# Side-chain changes in a nanobody designed against Taibaiella HslJ

A glycine-rich β-sheet poses an awkward problem for a binder: with few side chains to grip, much of the available surface is bare backbone. The site considered here, on the heat shock protein HslJ from Taibaiella, is of this kind, with tyrosines and an arginine among the glycines and a partly nonpolar loop alongside. All structures and binding outcomes below are computed predictions, not experimental measurements.

Target sequence: MRYLLVLSLFALASCSATRQTGKSADTAAKASLKGTVWTLSRIPGTEMEKTRKPVTILLSDTSARYGGYGGCNGYGGDYVLNGDSLKLGEVLATMMACKPGSHTENNFFKALRETNMYQISGDKLLLKNGNTTLAELTRSKKD

Starting nanobody: DVQLVESGGGLVQPGGSLRLSCAASESLDNIIAVAWYRQGPGEQRELVAVIFFGGVTTYADSVKGRFTISRDNAKNMVYLLMSNLRPEDTAVYYCNRRDRGPWGQGTQVTVSS

Residues are numbered sequentially along each chain, not by an antibody scheme. Every change is made in the binder and compared with the reference, the best design up to that point.

Initially, the binder's first complementarity-determining region (CDR1) lies near target Ser63, Arg65, Gly76 and Gly77. CDR2 spreads across the strands and reaches the loop bearing target Thr94 and Met96.

## Design 1: Ile32Phe, Phe53Ile and Tyr59Val

Ile32 in CDR1 rests against target Arg65, Gly76 and Gly77. In CDR2, Phe53 contacts target Leu58, Ser60, Arg65 and Tyr66, while Tyr59 only grazes target Met96. The variant carrying Ile32Phe, Phe53Ile and Tyr59Val is predicted to be far less able to bind the target.

No reliable binding geometry emerges. Reshaping two well-engaged side chains may spoil the fit, but the three changes cannot be judged separately. The starting design remains the reference.

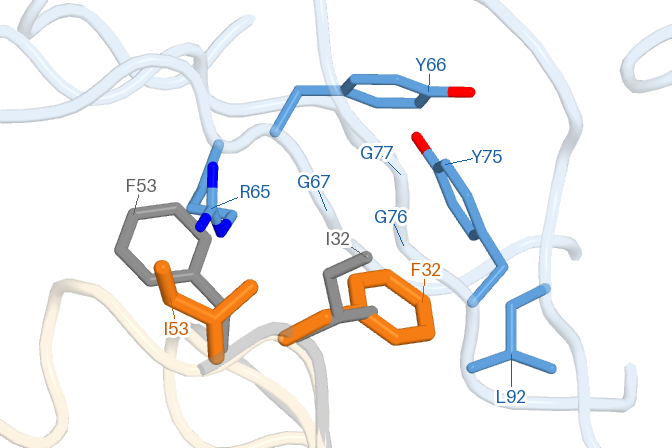
Ile32Phe and Phe53Ile, laid onto the earlier pose near target Arg65, Tyr66, Gly76 and Gly77, with old side chains in gray, new ones in orange and target residues in blue. Only one of the repeated predictions is pictured each time, with dashes for its possible hydrogen bonds; the discussion ignores those that don't recur across predictions.

## Design 2: Phe52Ser, Phe53Met and Val56Ser

Phe52 covers target Gly74, Tyr75, Ala93 and Thr94, Phe53 sits by target Arg65 and Tyr66, and Val56 meets target Gly68 and Tyr69. Applied together, Phe52Ser, Phe53Met and Val56Ser are predicted to be highly detrimental to binding.

The binder cannot be placed with confidence. Flat rings can lie close to a sheet where glycines leave it exposed, so removing both, along with a valine, plausibly strips CDR2 of much of its nonpolar face. The changes are discarded.

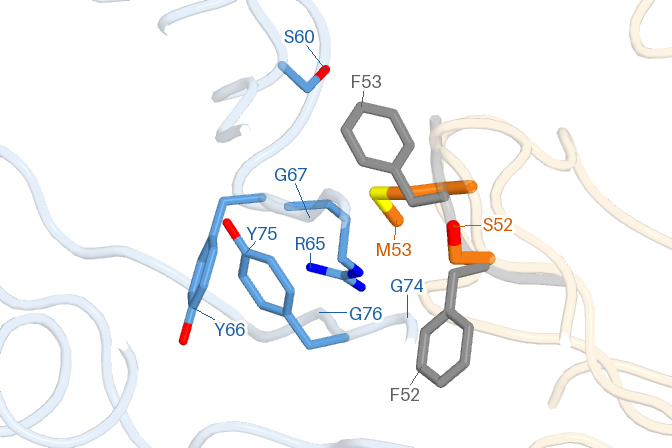
Phe53Met and Phe52Ser, laid onto the earlier pose near target Arg65, Tyr66, Gly74 and Tyr75.

## Design 3: Thr58Asp

Binder Thr58, in CDR2, contacts target Thr94 and Met96. The Thr58Asp variant is expected to bind the target worse.

Asp58 keeps the contact with target Met96 but loses Thr94. A short, charged side chain probably suits this spot poorly, since it offers little nonpolar surface and is costly to withdraw from water. Thr58 stays in the reference.

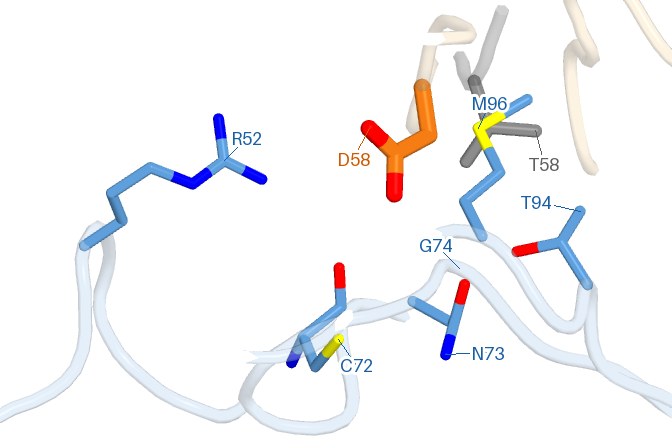
Thr58Asp beside target Asn73, Thr94 and Met96.

## Design 4: Asp99Phe

Asp99, in CDR3, makes only marginal contact with target Leu92. Under Asp99Phe, predicted affinity for the target goes up.

The new ring lies against target Leu92 and Ala93. Both are nonpolar, so the gain likely comes from covering them with a hydrophobic group in place of a carboxylate. This design becomes the reference.

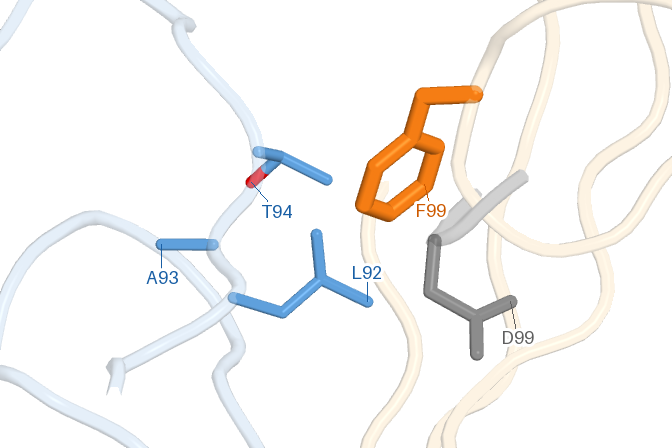
Asp99Phe near target Leu92, Ala93 and Thr94, with the old binder laid onto the new pose.

## Design 5: Asn30Tyr, Gly54Met and Thr58Met

Asn30 in CDR1 forms a backbone hydrogen bond with target Arg65. In CDR2, Gly54 just brushes target Leu58, and Thr58 now contacts only target Met96. Combining Asn30Tyr, Gly54Met and Thr58Met is predicted to leave the binder far better able to bind.

Tyr30 rests on target Ser63, Met54 lies over target Gly67 and Gly68, and Met58 spans target Asn73, Thr94 and Met96. Binder Phe53 gives up target Leu58, and Val56 gives up target Tyr69. The flexible methionines may fill space that shorter residues leave empty, although this comparison cannot apportion credit. All three changes enter the reference.

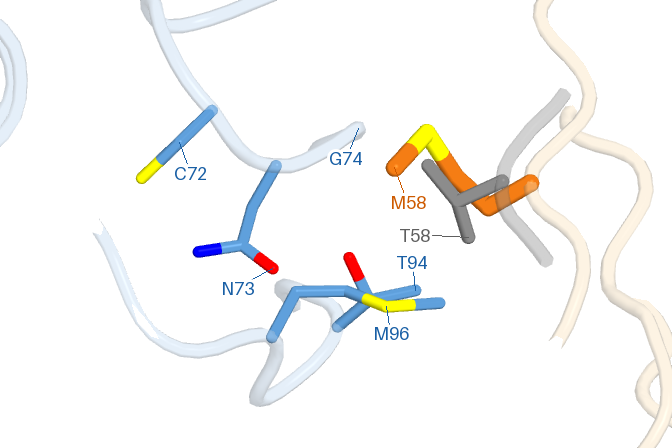
Thr58Met beside target Asn73, Gly74, Thr94 and Met96.

## Design 6: Met58Leu

Binder Met58 touches target Asn73, Thr94 and Met96. Applied to the reference, Met58Leu is predicted to be detrimental to binding.

Leucine retains target Asn73 and Thr94 but no longer reaches Met96. Because both side chains are hydrophobic, the difference probably lies in methionine's longer, unbranched shape. Met58 is kept.

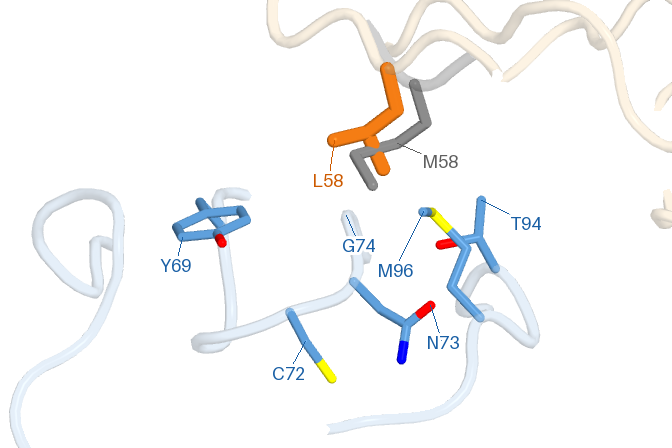
Met58Leu beside target Asn73, Thr94 and Met96.

## Design 7: Ile32Tyr

In the current reference, Ile32 nestles among target Arg65, Gly76, Gly77 and Leu92. The Ile32Tyr variant is expected to bind the target much worse.

The prediction settles on no dependable arrangement, so there are no new contacts to inspect. A phenol ring may simply be too large for the space over the glycines, which would also fit the result of design 1 with phenylalanine here. Ile32 is retained.

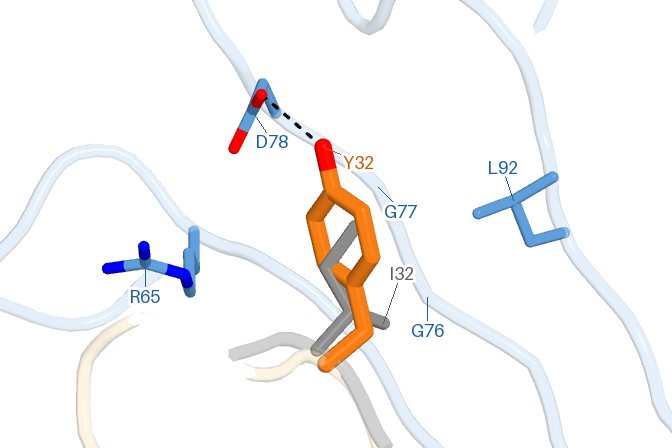
Ile32Tyr near target Arg65, Gly76, Gly77 and Leu92.

## Design 8: Tyr30Phe

Tyr30, in CDR1, leans on target Ser63. Under Tyr30Phe, computed affinity holds roughly steady.

Phe30 preserves that contact and shows a backbone hydrogen bond with target Arg65, without a clear net benefit. The tyrosine hydroxyl appears to contribute little. The reference keeps Tyr30.

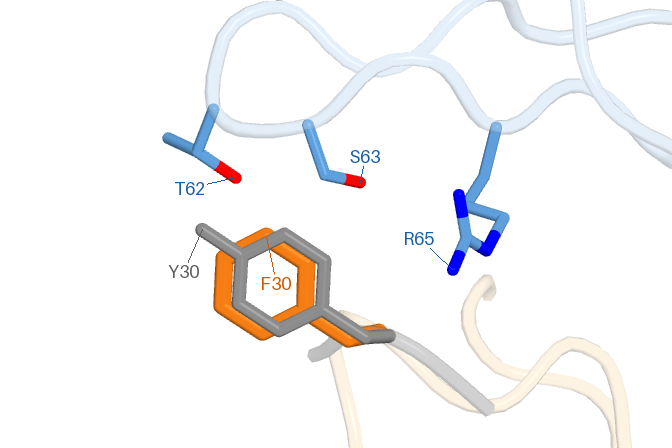
Tyr30Phe near target Thr62, Ser63 and Arg65.

## Design 9: Phe53Tyr

Phe53 now lies against target Ser60, Arg65, Tyr66 and Gly67. The Phe53Tyr variant is predicted to be far less able to bind the target.

Although only a hydroxyl is added, no trustworthy complex is obtained. One interpretation is that the ring fits too snugly to accept an extra atom, or that the hydroxyl would be buried without a partner. Phe53 stays.

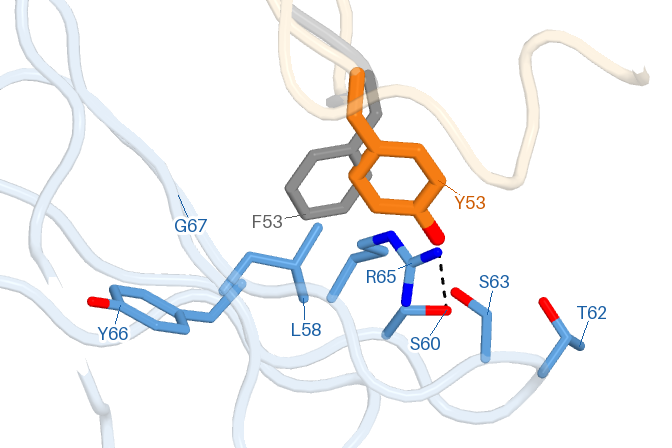
Phe53Tyr near target Ser60, Arg65, Tyr66 and Gly67.

## Design 10: Arg98Asn

Arg98, in CDR3, makes glancing contact with target Leu92. Applied to the reference, Arg98Asn is predicted to be beneficial for binding.

Asn98 settles against target Leu92, and binder Arg100 gains a salt bridge with target Glu90. Replacing a long, charged side chain with a compact polar one may let CDR3 sit more favorably, so part of the benefit could be indirect. This design becomes the reference.

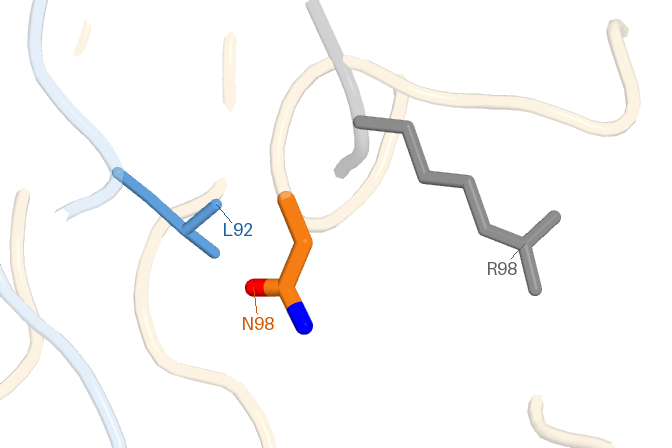
Arg98Asn beside target Leu92.

## Design 11: Phe53Leu

The Phe53 ring still contacts target Ser60, Arg65, Tyr66 and Gly67. The Phe53Leu variant is expected to bind the target much worse.

Leu53 touches only target Arg65. Binder Phe52 gains contact with target Ala93, but the backbone hydrogen bonds that link binder Leu28, Asp29 and Ile31 to target Arg65 in the reference all disappear. Hydrophobicity alone seems insufficient: the flat ring may both cover the strand and hold the arginine where CDR1 can engage it. The change is dropped.

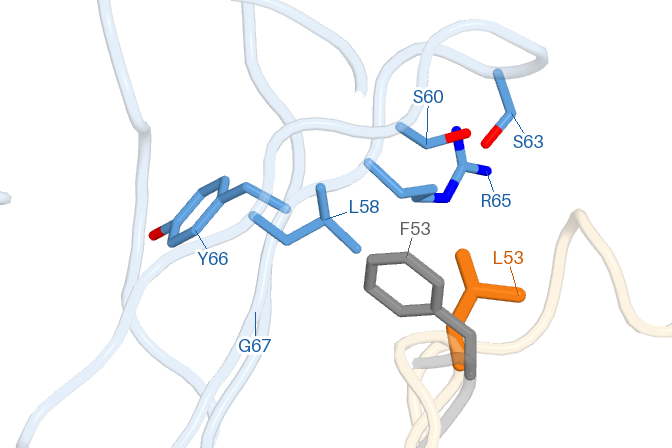
Phe53Leu near target Ser60, Arg65, Tyr66 and Gly67.

## Design 12: Met58Thr

Binder Met58 here contacts target Asn73, Gly74, Thr94 and Met96. Under Met58Thr, which restores the starting residue, predicted affinity goes down.

Threonine keeps target Thr94 and Met96 but falls short of Asn73 and Gly74. This reversion isolates one change from design 5 and indicates that Met58 contributes in its own right, probably by spanning the whole patch. It remains in the reference.

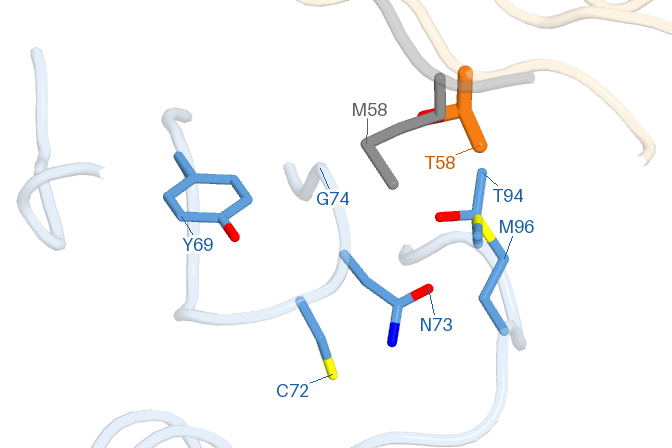
Met58Thr beside target Asn73, Gly74, Thr94 and Met96.

## Design 13: Ile32Val, Phe99Asp and Gly101Ser

Ile32 contacts target Arg65, Gly76 and Gly77, Phe99 covers target Leu92, Ala93 and Thr94, and Gly101 in CDR3 has no persistent partner. Together, Ile32Val, Phe99Asp and Gly101Ser are predicted to leave the binder far less able to bind.

Val32 keeps the two glycines but loses target Arg65, and neither Asp99 nor Ser101 makes lasting contact. Binder Tyr30 gains a backbone hydrogen bond with that arginine, while Leu28, Asp29 and Ile31 lose theirs. Design 4 suggests that removing Phe99 explains some of the loss, but the individual shares are unresolved. None of the changes is adopted.

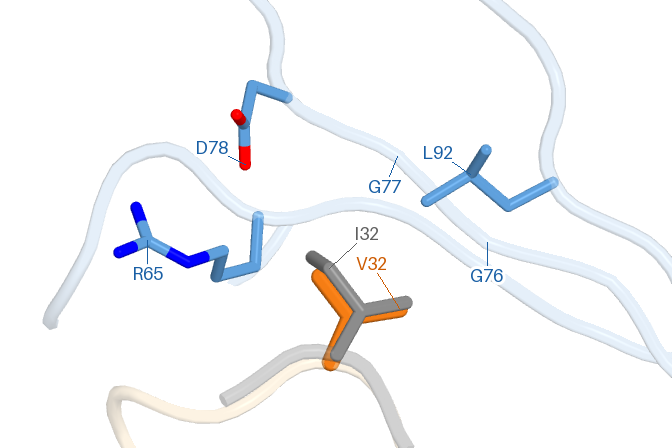
Ile32Val near target Arg65, Gly76, Gly77 and Leu92.

## Design 14: Tyr30Phe

In the present reference, Tyr30 only skims target Arg65. Applied in this background, Tyr30Phe is predicted to be essentially neutral for binding.

Phe30 touches the arginine just as lightly. As in design 8, the hydroxyl seems dispensable, probably because the side chain lies at the interface margin. The reference is unchanged.

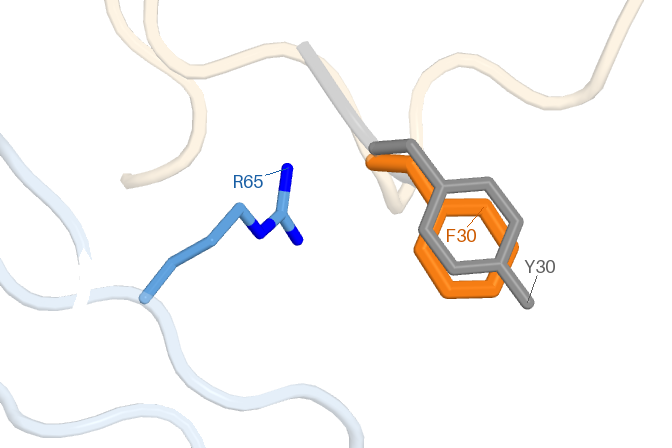
Tyr30Phe beside target Arg65.

## Design 15: Asn98Val

Asn98 sits against target Leu92. The Asn98Val variant is expected to bind the target much worse.

Val98 makes no sustained contact. Binder Tyr30 gains contact with target Ser63, while Leu28, Asp29 and Ile31 lose their backbone hydrogen bonds with target Arg65. Valine might seem a natural partner for leucine, and the local contacts do not explain so large a loss. Its branching, or the missing amide, may alter the CDR3 conformation and shift the binder. Asn98 is kept.

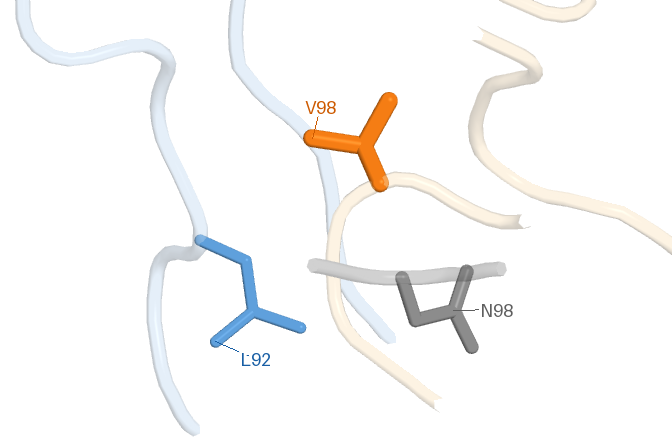
Asn98Val beside target Leu92.

## The resulting binder and what the target favors

Design 10 is the best overall. It carries Asn30Tyr, Gly54Met, Thr58Met, Arg98Asn and Asp99Phe, has a confidently modelled interface, and is predicted to bind far better than the starting nanobody.

Final sequence: DVQLVESGGGLVQPGGSLRLSCAASESLDYIIAVAWYRQGPGEQRELVAVIFFMGVTMYADSVKGRFTISRDNAKNMVYLLMSNLRPEDTAVYYCNRNFRGPWGQGTQVTVSS

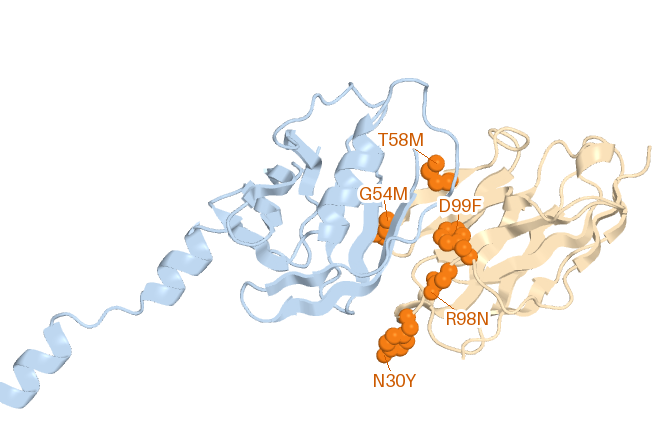
The whole final complex, with the target in pale blue, the binder in pale orange and side chains that differ from the start as orange spheres.

The predictions favor closely fitted nonpolar side chains over the glycine-rich sheet. The binder's Ile32 suits target Gly76 and Gly77, its Phe53 suits the stretch from target Arg65 to Gly67, and its long, flexible Met58 bridges target Asn73, Gly74, Thr94 and Met96. Binder Val50, Phe52, Met54 and Val56 complete this face, although none is tested alone.

On the target's Leu92 loop, the predictions favor an aromatic ring at binder position 99 and a compact amide at 98, with binder Arg100 pairing with target Glu90. Backbone hydrogen bonds from CDR1 to target Arg65 appear worth preserving, since their loss accompanies several large predicted declines. Binder position 30 accepts tyrosine or phenylalanine about equally.

The predictions disfavor tyrosine at binder position 32, tyrosine or leucine at 53, aspartate, leucine or threonine at 58, arginine or valine at 98, and aspartate at 99. Even conservative changes can be costly here, which suggests that side-chain shape matters as much as hydrophobicity.